User: The target is a bacterial nucleotidyltransferase domain-containing protein, and the binder is a 72-residue minibinder.

Target: MTKVDDTLLQEMTDRLVRTFAPEQVILFGSRAWGRPDEGSDVDLYVIVSESSERPLQRARRALACLSGLQVAKDVLVRTRAEAEKFRDVYASLESQVFEKGRVLYERH

Starting binder: GEAERRRRFFAAADRFHNLMLEAFESESNVTEENIQKIKNVLVEVAALSGDPGYLERRLRFLDQYFGPALRQ

Which site are we considering?

Model: The site spans a helical face of the target around Leu56 and Leu63, strands carrying Asp43, Asp74 and Leu76, and nearby loops. All structures and binding outcomes here are computed, not measured. Each trial edits the template, meaning the best design so far.

User: What does F24N+F66A do to the starting binder?

Model: It is expected to reduce affinity, so the template stays. The edits remove aromatic rings from binder helices 1 and 3, but neither design has a reliable pose, so contacts cannot explain the result.

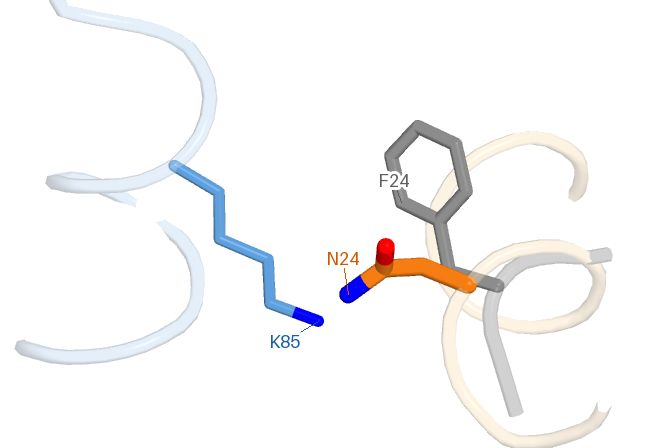
F24N near target Lys85, with the old binder laid onto the new pose; the old side chain is gray, the new one orange and target residues blue. Throughout, dashed lines are the polar contacts of just the one model drawn; the text follows the consensus of the predictions, so the two can differ.

User: What about F61L?

Model: By the model, this variant is less likely to bind, and it is set aside. Leucine replaces a ring in helix 3, but the binder's placement remains too uncertain to suggest a reason.

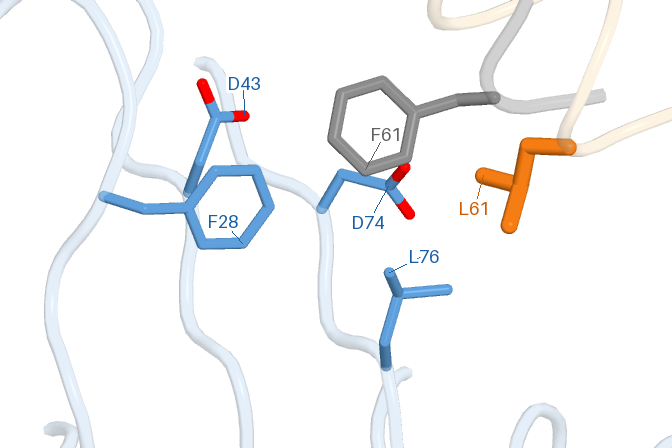
F61L with target Phe28, Asp43, Asp74 and Leu76.

User: And F16R?

Model: F16R is expected to enhance affinity greatly and becomes the template. The binder now has a defined pose, with Arg16 in helix 1 forming salt bridges to target Asp41 and Asp74. A positive charge probably anchors it at this acidic patch as phenylalanine cannot.

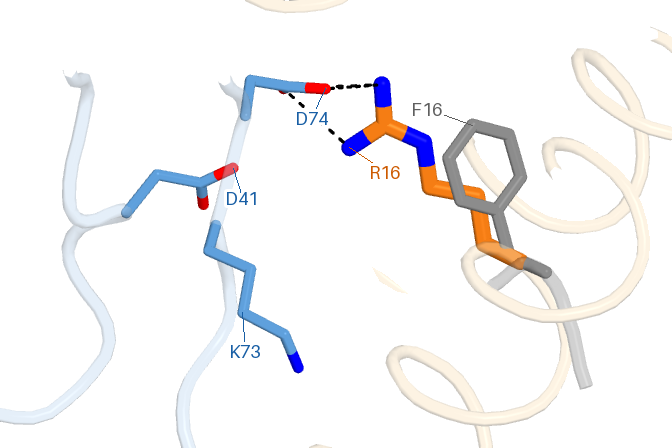
F16R with target Asp41, Lys73 and Asp74.

User: How does F9W fare?

Model: Predicted affinity is about the same, so Phe9 stays. In helix 1, it rests against target Gly39 and Ala72, whereas tryptophan meets Glu38 and Gly39. Binder His17 switches a hydrogen bond from target Leu63's backbone to Lys73, and binder Tyr54 loses target Asp41. The larger ring seems to rearrange contacts without net benefit.

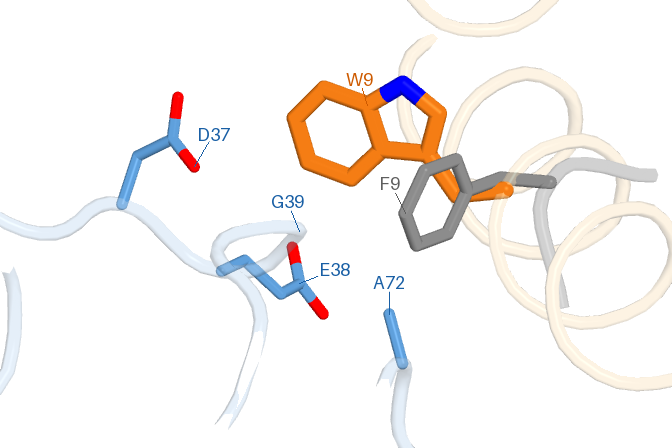
F9W with target Asp37, Glu38, Gly39 and Ala72.

User: What does F61L do on the current template?

Model: Here it makes binding far more likely, by the model, and is carried forward. Binder Phe61 lies against target Phe28, Asp43, Asp74 and Leu76; leucine keeps Phe28 and Asp74, and may fit more easily beside the acidic patch. The same edit is unfavorable in the starting binder, so its benefit apparently depends on Arg16 establishing the pose.

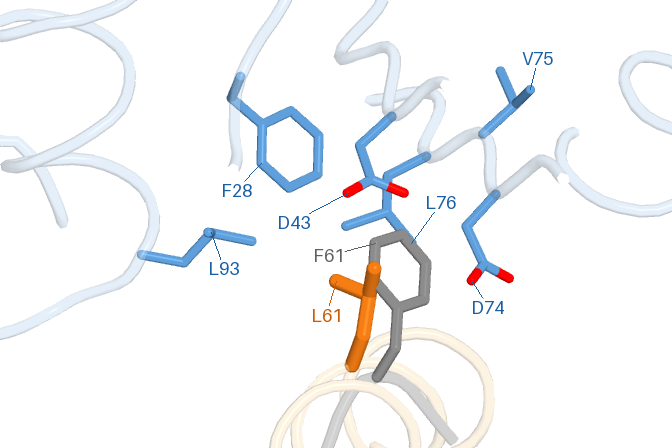
F61L among target Phe28, Asp43, Asp74, Val75, Leu76 and Leu93.

User: What happens with F9D+L21I?

Model: The pair is expected to reduce affinity sharply and is dropped. In the template's helix 1, Phe9 covers target Gly39 and Ala72, and Leu21 meets target Leu63 and Ala64. The variant cannot be placed reliably. Aspartate sacrifices a nonpolar ring and isoleucine branches nearer the backbone; either could contribute.

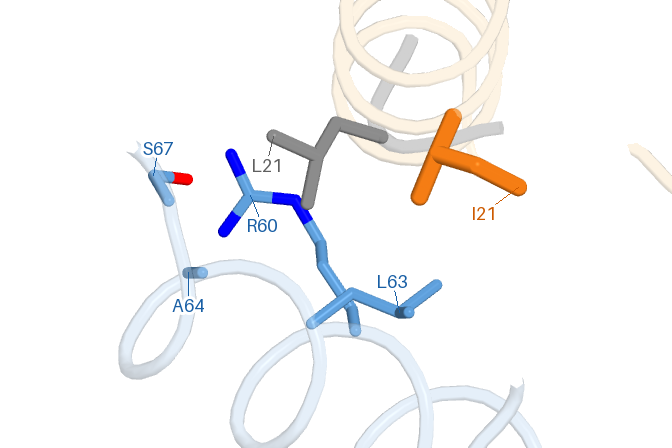
L21I near target Arg60, Leu63, Ala64 and Ser67, with the variant laid onto the earlier design's pose.

User: And Y54N?

Model: Binding becomes less likely, by the model, so Tyr54 stays. This helix 3 tyrosine lies against target Asp41 and hydrogen-bonds to it, while asparagine hardly reaches it, probably because it is shorter. Contacts also shift elsewhere: binder Arg6 gains target Glu38, but binder Gln64 loses target Leu76 and Arg78.

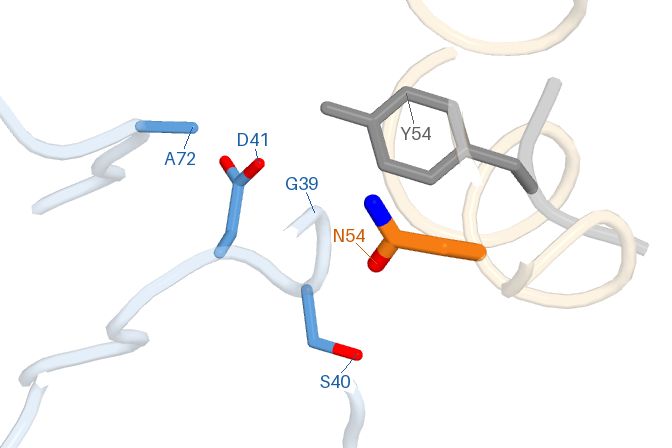
Y54N with target Gly39, Ser40, Asp41 and Ala72.

User: How does H17W+R58Y compare?

Model: It is expected to reduce affinity greatly, leaving the template unchanged. Binder His17 in helix 1 hydrogen-bonds to target Ser67 and the Leu63 backbone, while Arg58 in helix 3 forms salt bridges with target Asp41, Asp43 and Asp74. With both replaced, no dependable pose emerges. Added bulk, lost charge or both may be responsible.

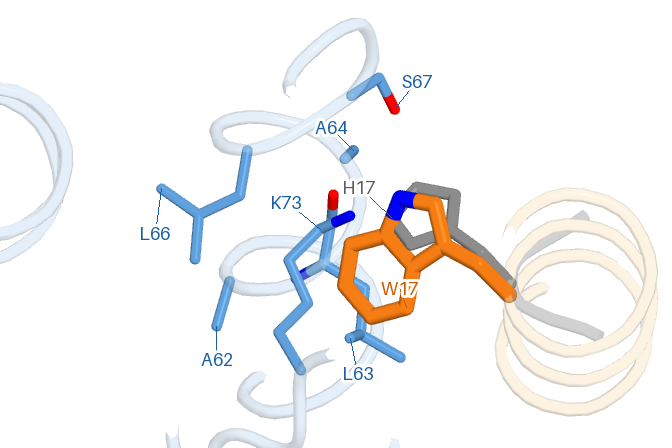
H17W near target Leu63, Ser67 and Lys73, with the variant laid onto the earlier design's pose.

User: What about R16W+L21R?

Model: The model makes this variant far less likely to bind, and it is discarded. Binder Arg16 pairs with target Asp74, and binder Leu21 sits against target Leu63 and Ala64; after the edits, the pose is uncertain. Removing charge from an acidic patch while adding it to a nonpolar one plausibly mismatches both, though their effects are not separated.

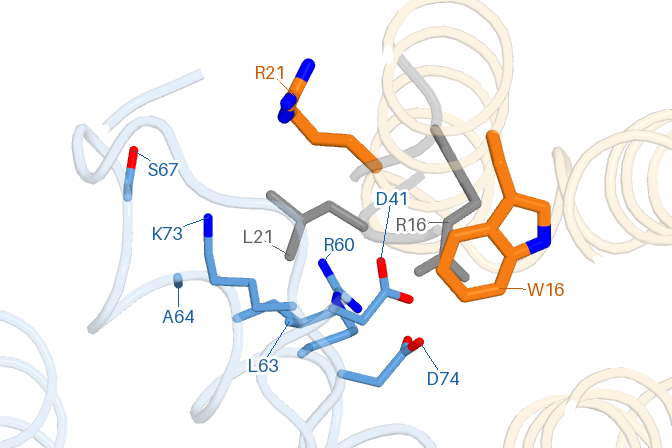
R16W+L21R with target Asp41, Arg60, Leu63, Ala64 and Asp74.

User: What does F24A+V45M do?

Model: Together they are expected to enhance affinity, and both enter the template. Phe24 in helix 1 contacts target Leu56, Ala59, Arg60 and Leu63, with a backbone hydrogen bond to Gln57; alanine retains Leu56 and Arg60. In helix 2, Val45 has no lasting target contact, and methionine just grazes target Ala72. Binder His17 gains a hydrogen bond to target Lys73, and binder Glu27 meets target Leu56. Less bulk at position 24 may let the helix settle, but neither edit can be credited alone.

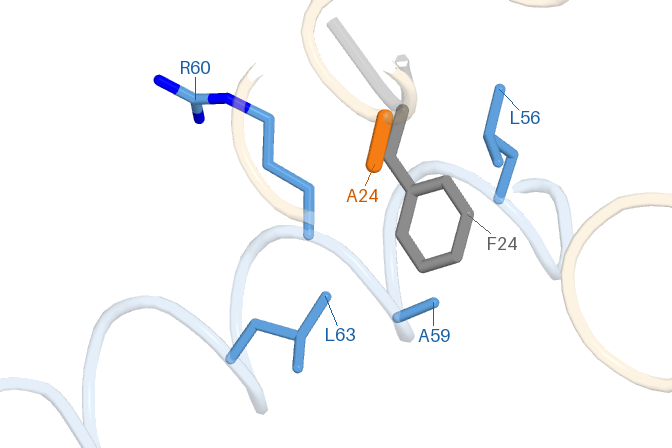
F24A with target Leu56, Ala59, Arg60 and Leu63.

User: And L61F?

Model: Restoring phenylalanine is expected to reduce affinity, so Leu61 stays. The ring keeps leucine's contacts with target Phe28 and Asp74 and adds Val75 and Leu76. However, binder Tyr65 loses its hold on target Asp74, and binder Gln64 its backbone hydrogen bond to target Arg78. The extra packing seems to come at its neighbors' expense.

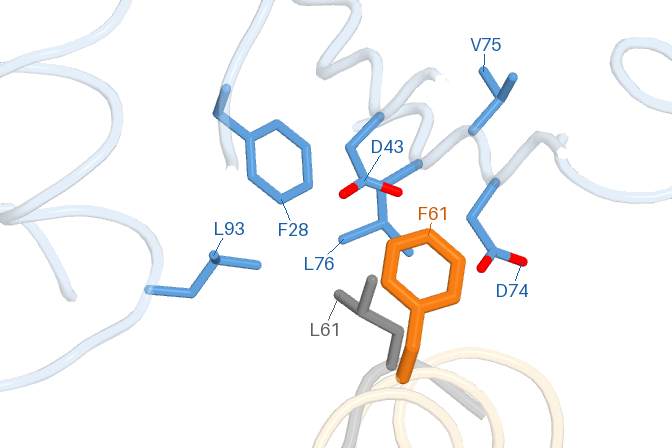
L61F with target Phe28, Asp74, Val75 and Leu76.

User: How does S26I fare?

Model: By the model, binding is far less likely, and Ser26 is kept. This binder loop residue only brushes target Leu56; isoleucine makes no consistent contact, and the binder adopts a different pose. Direct contacts explain little, though the loop may tolerate a branched side chain poorly.

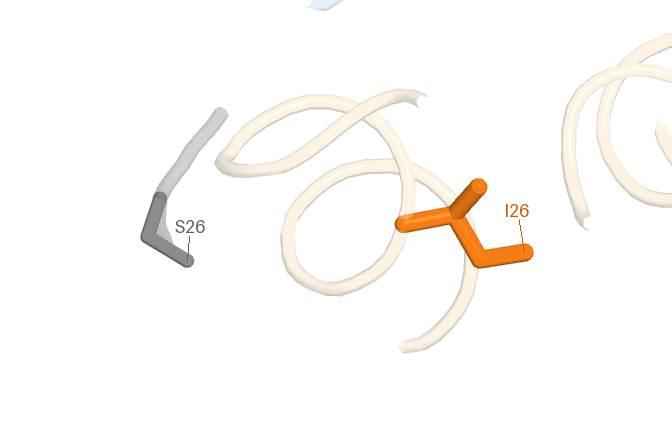
S26I with the old binder laid onto the new pose and no target residue close enough to draw.

User: What happens with R16H+H17N?

Model: The pair is expected to reduce affinity and is not kept. Binder Arg16 bonds to target Asp74 and the Lys73 backbone, whereas histidine only skims Lys73. Binder His17 hydrogen-bonds to target Leu63, Ser67 and Lys73, which asparagine scarcely reaches. Both replacements are polar, but perhaps too short to sustain this network.

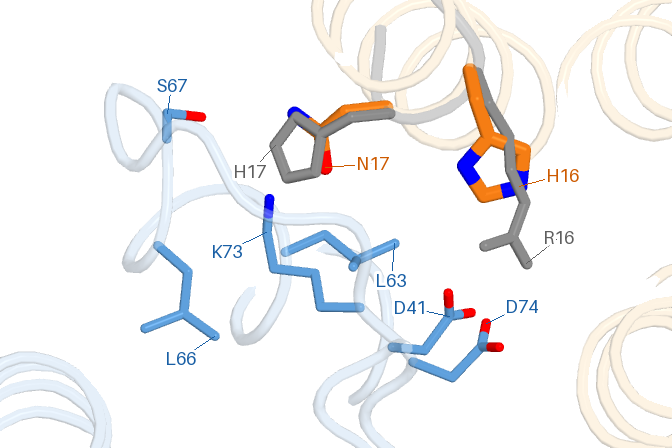
R16H+H17N with target Leu63, Ser67, Lys73 and Asp74.

User: And A13D+Q64Y?

Model: This variant is far less likely to bind, by the model, so the template stands. Position 13 in helix 1 still meets target Ala72, but now carries a charge. In helix 3, Tyr64 keeps target Leu76 and adds Leu93, but lacks glutamine's side-chain hydrogen bond to target Arg78. Binder His17 also loses target Lys73. Burying an aspartate or losing those bonds could account for the decline.

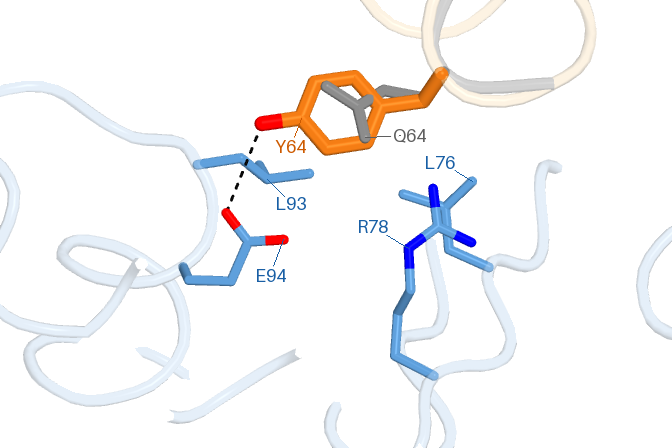
Q64Y with target Leu76, Arg78, Leu93 and Glu94.

User: What about E25A?

Model: Expected affinity is essentially unchanged, and Glu25 stays. Both glutamate and alanine at this helix 1 position make only glancing contact with target Arg60, suggesting that the charge matters little here.

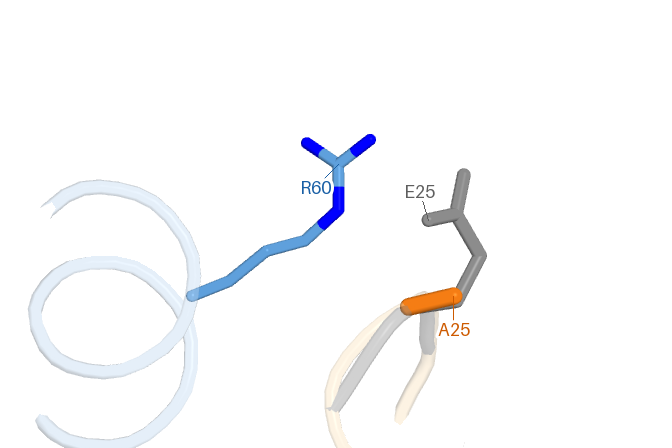
E25A beside target Arg60.

User: What does L61E do?

Model: It is expected to reduce affinity severely and is rejected. Glutamate loses leucine's contact with target Phe28 and puts negative charge near target Asp41, Asp43 and Asp74, where repulsion is likely. Binder Tyr65 also loses its packing against target Leu76.

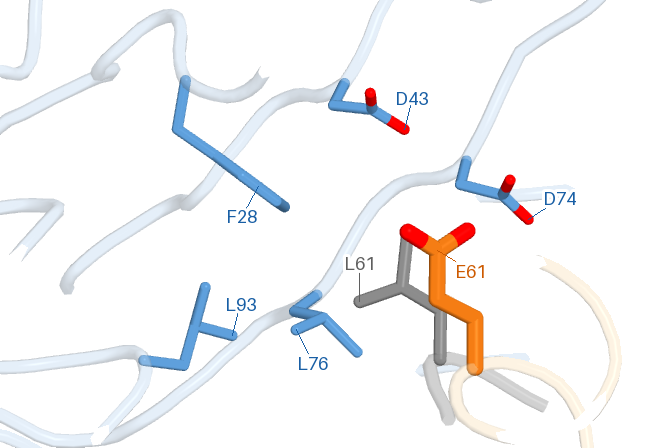
L61E with target Phe28, Asp43, Asp74 and Leu76.

User: How does L21I+R58E compare?

Model: The model rates it less likely to bind, so neither edit is retained. Binder Ile21 keeps target Leu63 but loses Ala64. Binder Glu58 faces target Asp41, Asp43 and Asp74 with like charge where arginine forms salt bridges. Repulsion is a plausible cause, although the trial does not isolate it.

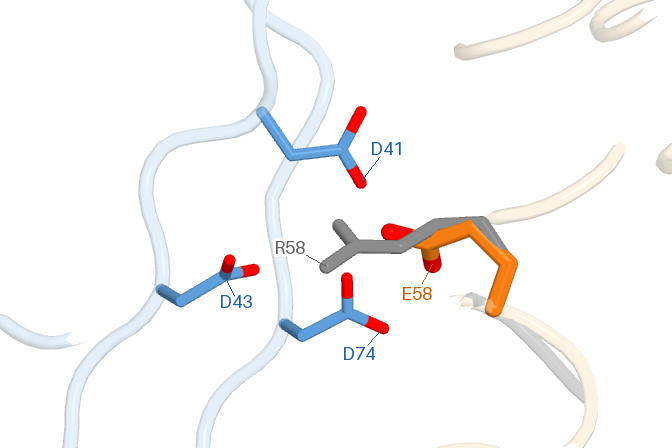
R58E with target Asp41, Asp43 and Asp74.

User: And Q64G+F66I?

Model: These helix 3 edits are expected to reduce affinity and are left out. Glycine preserves the backbone hydrogen bond to target Arg78, but loses glutamine's side-chain contacts with Arg78 and Leu76. Isoleucine gives up binder Phe66's contact with target Leu56. Lost packing and glycine's weak helix preference may both matter.

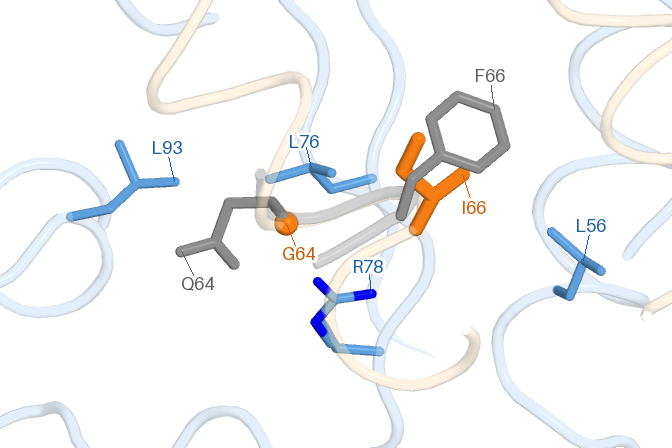
Q64G+F66I with target Leu56, Leu76, Arg78 and Leu93.

User: Which design is best overall?

Model: The template carrying F16R+F24A+V45M+F61L. It has a confidently predicted interface and, by the model, is far more likely to bind than the start.

Final binder: GEAERRRRFFAAADRRHNLMLEAAESESNVTEENIQKIKNVLVEMAALSGDPGYLERRLRLLDQYFGPALRQ

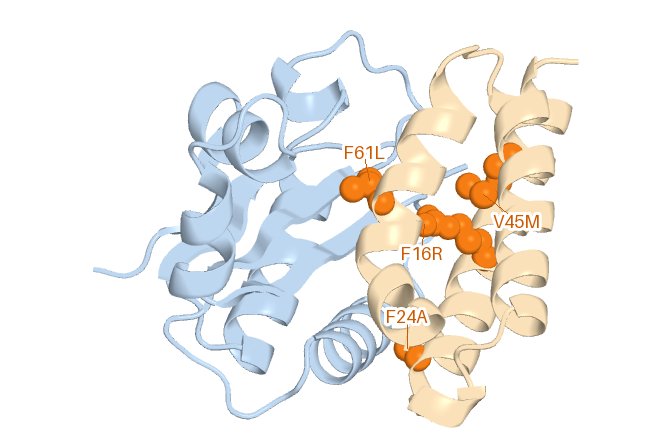
The whole final complex, with the target pale blue, the binder pale orange and side chains that differ from the start as orange spheres.

User: What does this target want from a binder?

Model: The predictions favor long, positive side chains facing target Asp41, Asp43 and Asp74, supplied by binder Arg16 and Arg58, with the clearest evidence for Arg16. Once Arg16 is present, they prefer leucine at binder position 61, against target Phe28, over phenylalanine or glutamate.

Around that center, they favor hydrogen-bonding side chains with enough reach: binder His17, Tyr54 and Gln64, alongside the unedited Tyr65. Binder Phe9, Leu21 and Phe66 provide nonpolar packing, and alanine appears to suit positions 13 and 24, though much of this rests on paired edits.

The predictions argue against negative charge near the acidic patch, shortening the hydrogen-bonding side chains, and isoleucine at loop position 26. They also discourage adding bulk just to touch more of the target, since a side chain must leave room for its neighbors' contacts too.